# An antibody Fv against the coatomer alpha subunit

A strand tyrosine, offering both an aromatic face and a hydroxyl group, marked the site studied on the eukaryotic coatomer alpha subunit. The surrounding loops carried leucines and several aspartates.

Target sequence: RKQSPASKSGLSFHPKRPWILTSLHNGVIQLWDYRMCTLIDKFDEHDGPVRGIDFHKQQPLFVSGGDDYKIKVWNYKLRRCLFTLLGHLDYIRTTFFHHEYPWILSASDDQTIRVWNWQSRTCVL

Starting antibody Fv: VH: QVQLVQSGAEVKKPGSSVKVSCKASGYTLTGSVVSWVRQAPGQGLEWIGGIVYDSGSTNYNAKFQGRVTITVDKSTTTAYMELSSLRSEDTAVYFCARGFRGEKPTALLVWGQGTTVTVSS VL: DIQMTQSPSSLSASVGDRVTITCKASQSIKNKLAWYQQKPGKAPKFLIYAADLLFSGVPDRFSGSGSGTDFTLTISSLQPEDFATYFCQQFYDYPLTFGQGTKLEIK

A model of the two together, with the target as the first chain:
Amino acid sequence: RKQSPASKSGLSFHPKRPWILTSLHNGVIQLWDYRMCTLIDKFDEHDGPVRGIDFHKQQPLFVSGGDDYKIKVWNYKLRRCLFTLLGHLDYIRTTFFHHEYPWILSASDDQTIRVWNWQSRTCVL
Amino acid sequence: QVQLVQSGAEVKKPGSSVKVSCKASGYTLTGSVVSWVRQAPGQGLEWIGGIVYDSGSTNYNAKFQGRVTITVDKSTTTAYMELSSLRSEDTAVYFCARGFRGEKPTALLVWGQGTTVTVSS
Amino acid sequence: DIQMTQSPSSLSASVGDRVTITCKASQSIKNKLAWYQQKPGKAPKFLIYAADLLFSGVPDRFSGSGSGTDFTLTISSLQPEDFATYFCQQFYDYPLTFGQGTKLEIK
Repeated sequence: RKQSPASKSGLSFHPKRPWILTSLHNGVIQLWDYRMCTLIDKFDEHDGPVRGIDFHKQQPLFVSGGDDYKIKVWNYKLRRCLFTLLGHLDYIRTTFFHHEYPWILSASDDQTIRVWNWQSRTCVL
Repeated sequence: QVQLVQSGAEVKKPGSSVKVSCKASGYTLTGSVVSWVRQAPGQGLEWIGGIVYDSGSTNYNAKFQGRVTITVDKSTTTAYMELSSLRSEDTAVYFCARGFRGEKPTALLVWGQGTTVTVSS
Repeated sequence: DIQMTQSPSSLSASVGDRVTITCKASQSIKNKLAWYQQKPGKAPKFLIYAADLLFSGVPDRFSGSGSGTDFTLTISSLQPEDFATYFCQQFYDYPLTFGQGTKLEIK
């Protein structure tokens, strides 16, 4: 069956703005305004496909996770990567923010799911 | 749990060969390079060579070219390193290690426990 | 071949000390450097990827820096469990090469 295109396909919709995050197969992340059909910005620090992408619901942040085993937290108003988390031993298939707690959840081909506290920048599970 | 489990210690005579195994458990080696690294007693680390798990393509340190053969058995998710014409200076602990998937060359993320090979007459 | 030279070869330090270990490549390796910790009788343990990115579970008293040819591993406040041998390794080009190691002894 068809799956939601969200974080599994490297897509995420902004909660309020007409914005979408997408990734190219080379790991470049693009921010688009889909009403104006214009590219707002690019984020190009992953070394491989990015499969997990998720906007934070309140903060000007998004999280990405890729085949380079890295989770990156970005501030799209400052237009930069704030930090990188490394601990997975294989490709990251999805990453997303918890709706309430300052957590990132990530799932990997290393057969683990991890919970990260993005304020302390530590793995909590 | 992801780990690499190596075969047990070996005692060999000069001129013979040794074959060390390295079995992955807890996940696949698909897309990875498996490297072999040795450490003589009290010494540093020396890269012997590596194999691209999927294709079987090998890359050897020139120091060992002609004496080393690295292979994989995909049915058991096991890599092997065979070193021939052994000398006393080949006495060392031999490690297998897996890098980041899709990265060539790569850092060595997951290491086996090591296999002690002793060459003595 | 890219030669990796570590200094010092060994050092002694007390708990609480700041320790710095350097690693120099014979040519630019950009940021393609990893650091490992090895305790006696054990396999090396991956510490730092790409000069400065700590692996999950590595205490934040460890840090790495550098680019090009000159790299540094720093332990900001040495703990008893940090006695070990530390190795750098380049992954810029084949053959993979390691520094000769730095043995850290705690008084």

All structures were computed, and every outcome reflects a prediction of the variant's interface rather than a measurement. Residues are numbered sequentially along each chain, with antibody positions marked VH or VL.

## The heavy-chain loops and their light-chain neighbours

Round 1 combined VH glycine 102 to aspartate with VL tyrosine 49 to proline, and the result was far poorer predicted binding. The framework tyrosine had rested against target Lys70 and Leu86, whereas the CDR-H3 glycine only grazed target Tyr91. The variant could not be placed reliably. Loss of the ring, backbone strain or added negative charge near an acidic surface may each have contributed.

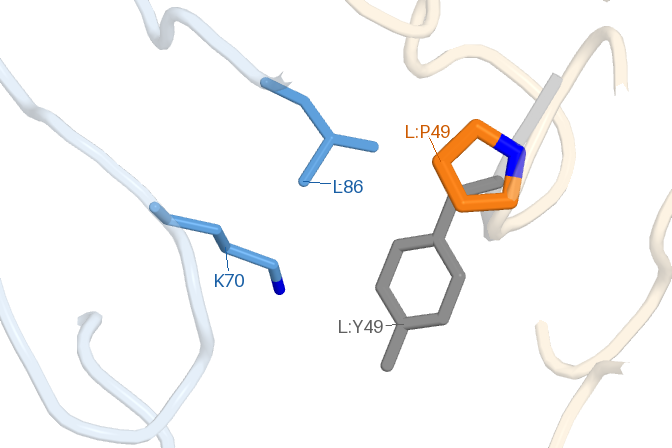
VL tyrosine 49 to proline, laid onto the earlier pose, with the old side chain gray, the new one orange, and target Lys70 and Leu86 blue. In every panel, a dashed line is a polar contact in that particular model; the discussion ignores those that don't recur across predictions.

In round 2, incorporating VH arginine 98 to valine sharply reduced predicted affinity. From the base of CDR-H3, the arginine had hydrogen-bonded to target Tyr69 and the backbone of target Leu89. No dependable pose emerged, but valine's short, nonpolar side chain can make neither bond, which probably explained the loss.

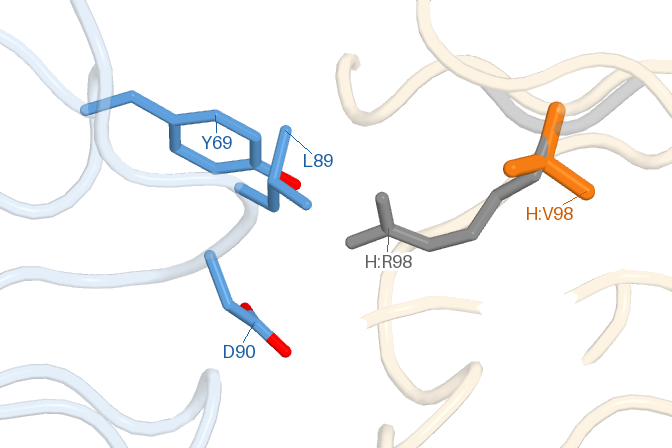
VH arginine 98 to valine, laid onto the earlier pose beside target Tyr69, Leu89 and Asp90.

Round 3 evaluated VL leucine 53 to histidine with VL phenylalanine 55 to leucine, which together hurt modelled binding. In CDR-L2, VL Leu53 had lain against target Lys70, Thr84 and Leu86, and VL Phe55 had covered target Leu86, Gly87 and Leu89. The new arrangement was uncertain. Either the more polar histidine or the smaller leucine could have weakened this largely hydrophobic contact.

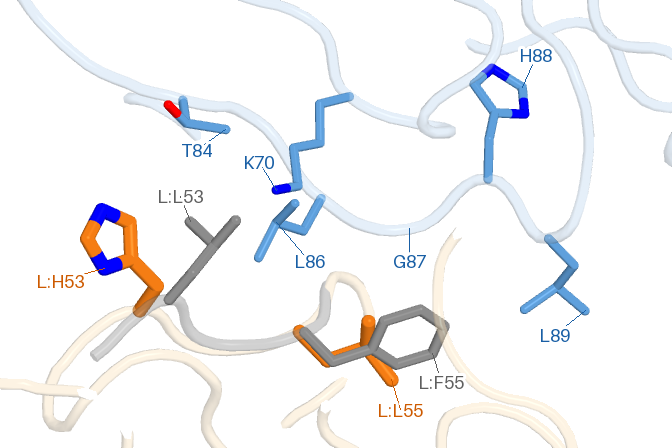
VL leucine 53 to histidine and phenylalanine 55 to leucine, near target Lys70, Thr84, Leu86 and Leu89.

When it came to VH phenylalanine 100 to isoleucine, in round 4, predicted binding worsened. This CDR-H3 ring had contacted target Tyr69 and Leu86. Isoleucine is also hydrophobic, so the flat aromatic shape seemed to matter, although its own contacts could not be established.

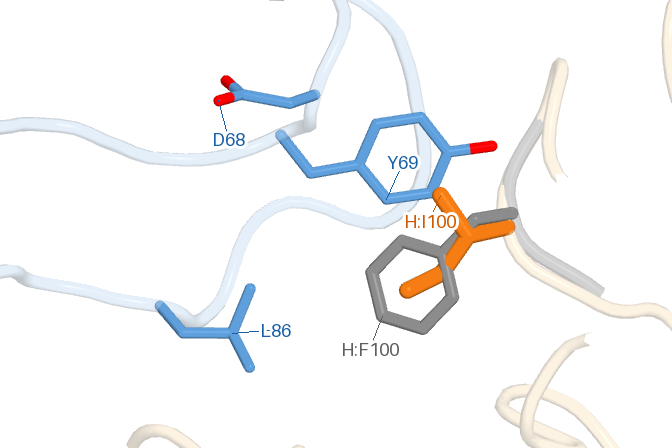
VH phenylalanine 100 to isoleucine, with target Asp68, Tyr69 and Leu86.

The verdict on VL phenylalanine 55 to threonine, in round 5, was much poorer computed binding. The variant had no trustworthy pose, but a small, polar side chain presumably could not cover target Leu86, Gly87 and Leu89 as the ring had. The milder loss in round 3, where this position stayed hydrophobic, fitted that reading.

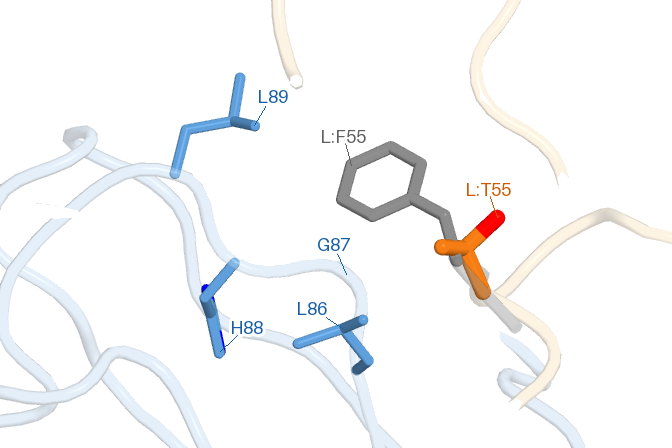
VL phenylalanine 55 to threonine, beside target Leu86, Gly87, His88 and Leu89.

In round 6, introducing VH phenylalanine 100 to isoleucine together with VL serine 56 to glutamine lowered expected affinity. The CDR-L2 serine had leaned on target Trp116 and shared a backbone-to-backbone hydrogen bond with target Leu86. Neither replacement could be positioned with confidence. Since isoleucine alone had already been unfavourable, the effect of glutamine remained unclear.

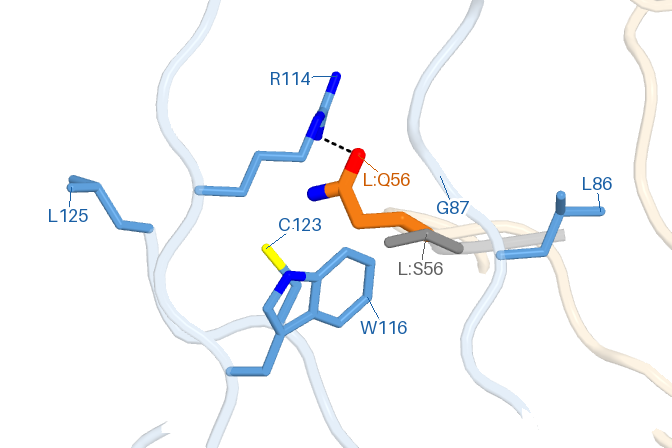
VL serine 56 to glutamine, near target Leu86, Gly87, Arg114 and Trp116.

Round 7 tested VH glycine 26 to aspartate, which hurt predicted binding. The backbone of this CDR-H1 glycine had hydrogen-bonded to target Gln111. Aspartate may have restricted the loop's conformation or been repelled by the target's acidic residues, but the pose was too uncertain to tell. The starting Fv remained the best design so far.

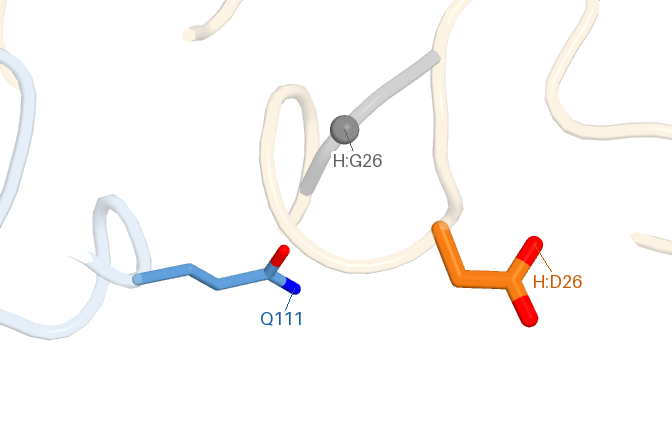
VH glycine 26 to aspartate, laid onto the earlier pose beside target Gln111.

## CDR-H3 and the edge of CDR-L2

With VH arginine 101 to proline, in round 8, predicted binding improved, and the change was carried forward. The arginine had formed salt bridges with target Asp90 and Asp109, and had packed against and hydrogen-bonded to target Tyr69 and Tyr91, but it also lay near the positively charged target Arg93. Proline simply nestled against target Asp68 and Tyr69.

Elsewhere, VH Arg98 gained packing against target Tyr69 and VL Ser56 a hydrogen bond to target Arg114, while VL Leu53 lost contact with target Lys70. Proline may have stiffened CDR-H3 in a shape that fitted well enough to outweigh the lost polar bonds.

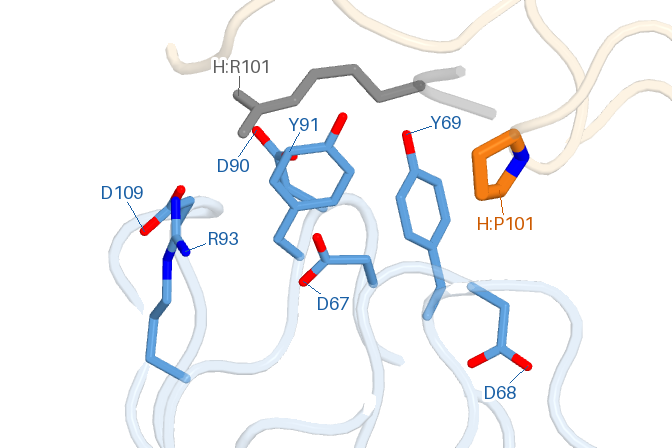
VH arginine 101 to proline, among target Asp68, Tyr69, Asp90, Tyr91, Arg93 and Asp109.

For VL leucine 54 to valine, in round 9, the outcome was essentially unchanged modelled binding. Both side chains only brushed target Leu86, so shortening this CDR-L2 residue probably cost little. The leucine was retained.

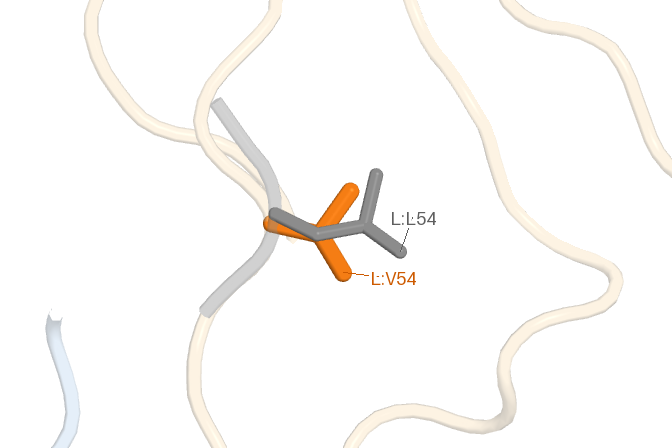
VL leucine 54 to valine, with no target residue near enough to be drawn.

In round 10, incorporating VH glycine 102 to proline greatly reduced predicted affinity. The glycine had no persistent target contact and the variant no reliable pose, so contacts did not explain the result. A second consecutive proline may have distorted CDR-H3.

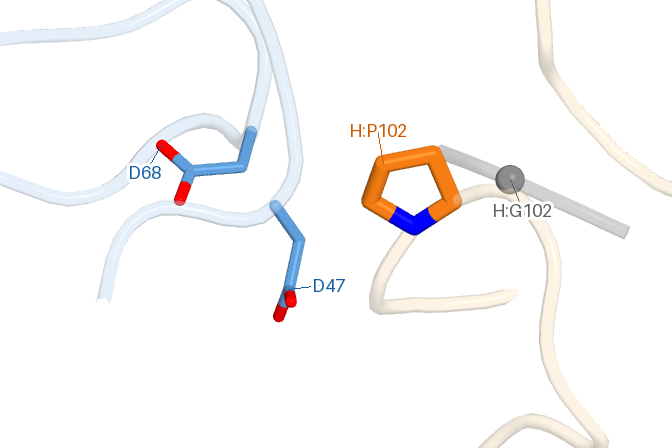
VH glycine 102 to proline, laid onto the earlier pose near target Asp47 and Asp68.

Round 11 assessed VH leucine 109 to tyrosine, which severely hurt computed binding. This CDR-H3 leucine had fitted against both target Tyr69 and Leu89. The variant's placement was unresolved, but a larger, rigid ring with a polar tip plausibly overfilled that space.

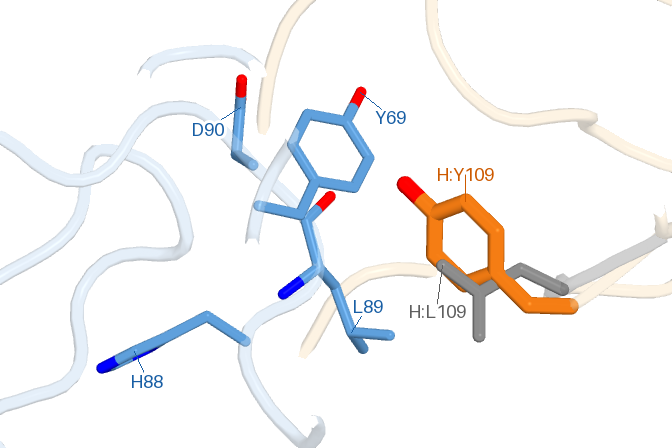
VH leucine 109 to tyrosine, laid onto the earlier pose with target Tyr69, His88, Leu89 and Asp90.

As for VL leucine 53 to tyrosine, in round 12, predicted binding declined. Leucine had contacted target Thr84 and Leu86, whereas tyrosine met target Phe83 and Thr84. Giving up target Leu86 appeared to be a poor exchange, and the round 8 variant remained the best design so far.

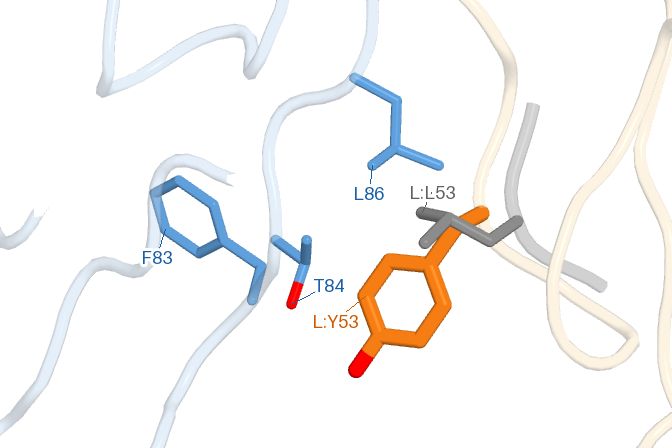
VL leucine 53 to tyrosine, beside target Phe83, Thr84 and Leu86.

## CDR-H1, CDR-H3 and the target's acidic loops

The result of VH threonine 30 to arginine, in round 13, was improved predicted binding, and the change was kept. Threonine had scarcely reached target Tyr91. The longer arginine lay against that ring and formed salt bridges with target Asp90 and Asp109, so CDR-H1 now engaged the acidic pair vacated in round 8. These gains apparently outweighed the nearby positive charge of target Arg93 and a lost contact between VH Phe100 and target Leu86.

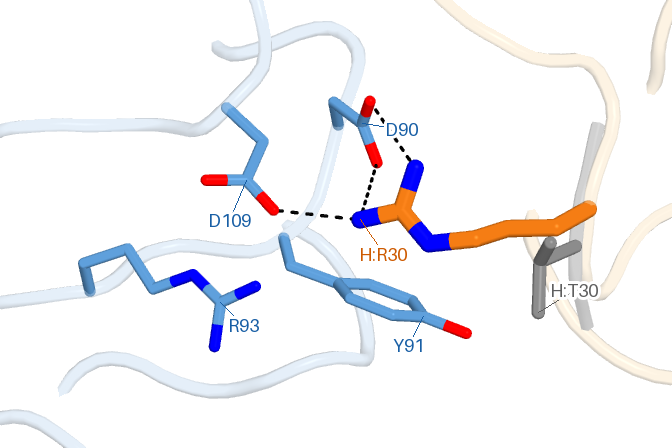
VH threonine 30 to arginine, with target Asp90, Tyr91, Arg93 and Asp109.

In round 14, incorporating VH serine 32 to glutamate and VH glycine 102 to tyrosine raised expected affinity, and both were carried forward. Neither original residue had contacted the target consistently. The glutamate hydrogen-bonded to target Tyr69, though it lay close to the like charge of target Asp90. The tyrosine spread across target Asp47, Gly48, Pro49 and Asp67, widening the interface. Either change, or both, could have supplied the gain.

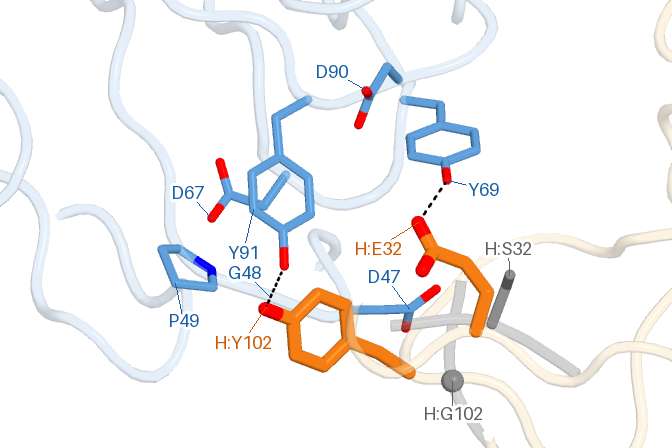
VH serine 32 to glutamate and glycine 102 to tyrosine, with target Asp47, Gly48, Pro49, Asp67, Tyr69 and Asp90.

Round 15 examined VH tyrosine 102 to proline, which badly hurt modelled binding. The ring that had covered the patch around target Pro49 was gone, and no convincing pose remained. Because proline had also been damaging in place of glycine, a backbone effect seemed likely, and this round could not establish how much the tyrosine contributed.

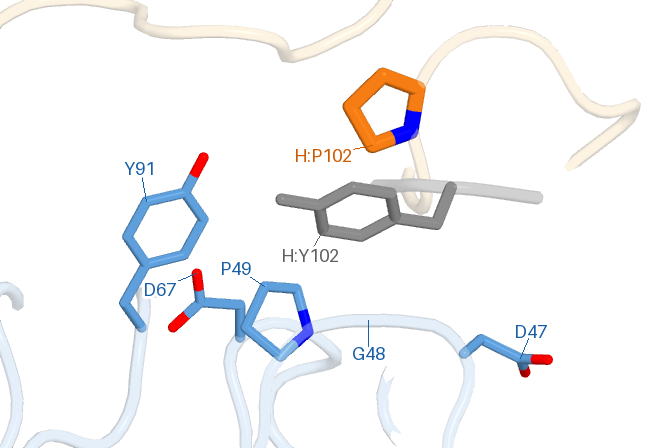
VH tyrosine 102 to proline, near target Asp47, Gly48, Pro49 and Asp67.

When it came to VH tyrosine 27 to phenylalanine, in round 16, predicted binding stayed about where it was. Both rings rested against target Asp90, suggesting that the hydroxyl at this CDR-H1 position was dispensable. The tyrosine was retained.

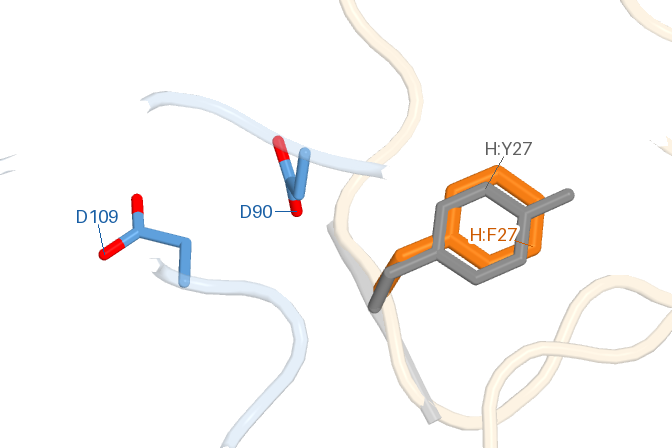
VH tyrosine 27 to phenylalanine, beside target Asp90 and Asp109.

Round 17 paired VH glycine 26 to proline with VH arginine 98 to glycine, and the outcome was poorer computed binding. VH position 26 only skimmed target Gln111, both before and after. Removing the arginine abolished its contacts with target Tyr69 and Leu89, the likelier cause given round 2, although the two changes were not separated. Meanwhile VH Glu32 gained packing against target Tyr69 and no longer lay near target Asp90, which may have softened the loss. Neither change was kept.

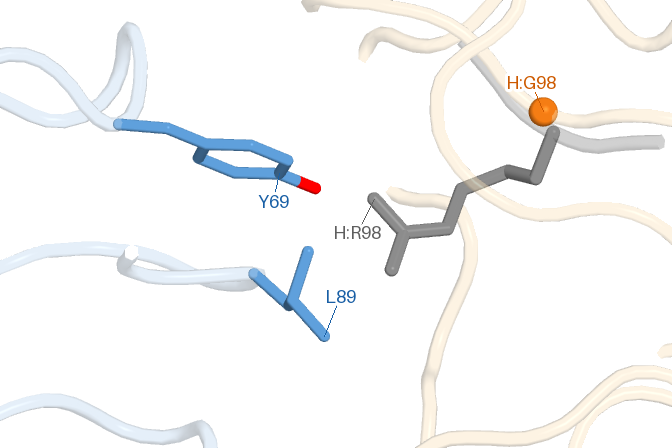
VH arginine 98 to glycine, with target Tyr69 and Leu89.

## The interface as a whole

The best design overall was the round 14 variant, which differed from the start by VH Arg30, Glu32, Pro101 and Tyr102. Its predicted binding ranked far above that of the starting Fv, and its interface was modelled with moderate confidence.

Final sequence: VH: QVQLVQSGAEVKKPGSSVKVSCKASGYTLRGEVVSWVRQAPGQGLEWIGGIVYDSGSTNYNAKFQGRVTITVDKSTTTAYMELSSLRSEDTAVYFCARGFPYEKPTALLVWGQGTTVTVSS VL: DIQMTQSPSSLSASVGDRVTITCKASQSIKNKLAWYQQKPGKAPKFLIYAADLLFSGVPDRFSGSGSGTDFTLTISSLQPEDFATYFCQQFYDYPLTFGQGTKLEIK

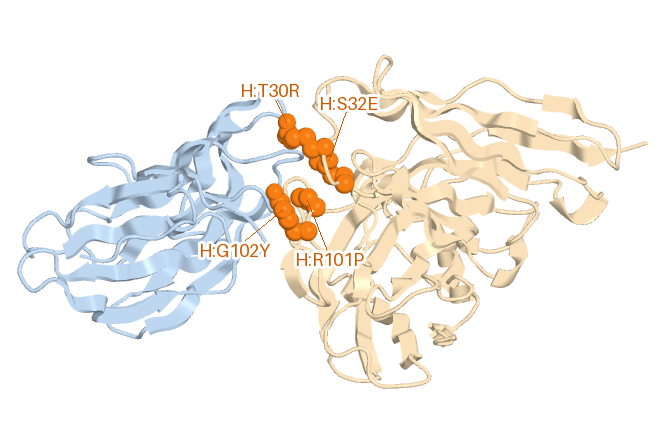
The whole final complex, with the target pale blue, the antibody pale orange and the side chains that differ from the start shown as orange spheres.

The predictions favoured a binder that enclosed target Tyr69 and covered target Leu86 and Leu89. Around the tyrosine, this meant a long hydrogen-bond donor at VH 98, an aromatic ring at VH 100, proline at VH 101 and a leucine-sized side chain at VH 109. Over the leucines, it meant a ring at VL 55 and an aliphatic residue at VL 53, accompanied by VL Tyr49 and the backbone bond of VL Ser56. At the margins, the predictions preferred arginine at VH 30, facing target Asp90 and Asp109, and the combination of VH Glu32 with VH Tyr102.

They disfavoured removing VH Arg98, replacing the rings at VH 100 or VL 55 with smaller side chains, and enlarging the leucines at VH 109 or VL 53 to tyrosine. Rigidity depended on position: proline was favoured at VH 101 and strongly disfavoured one residue later.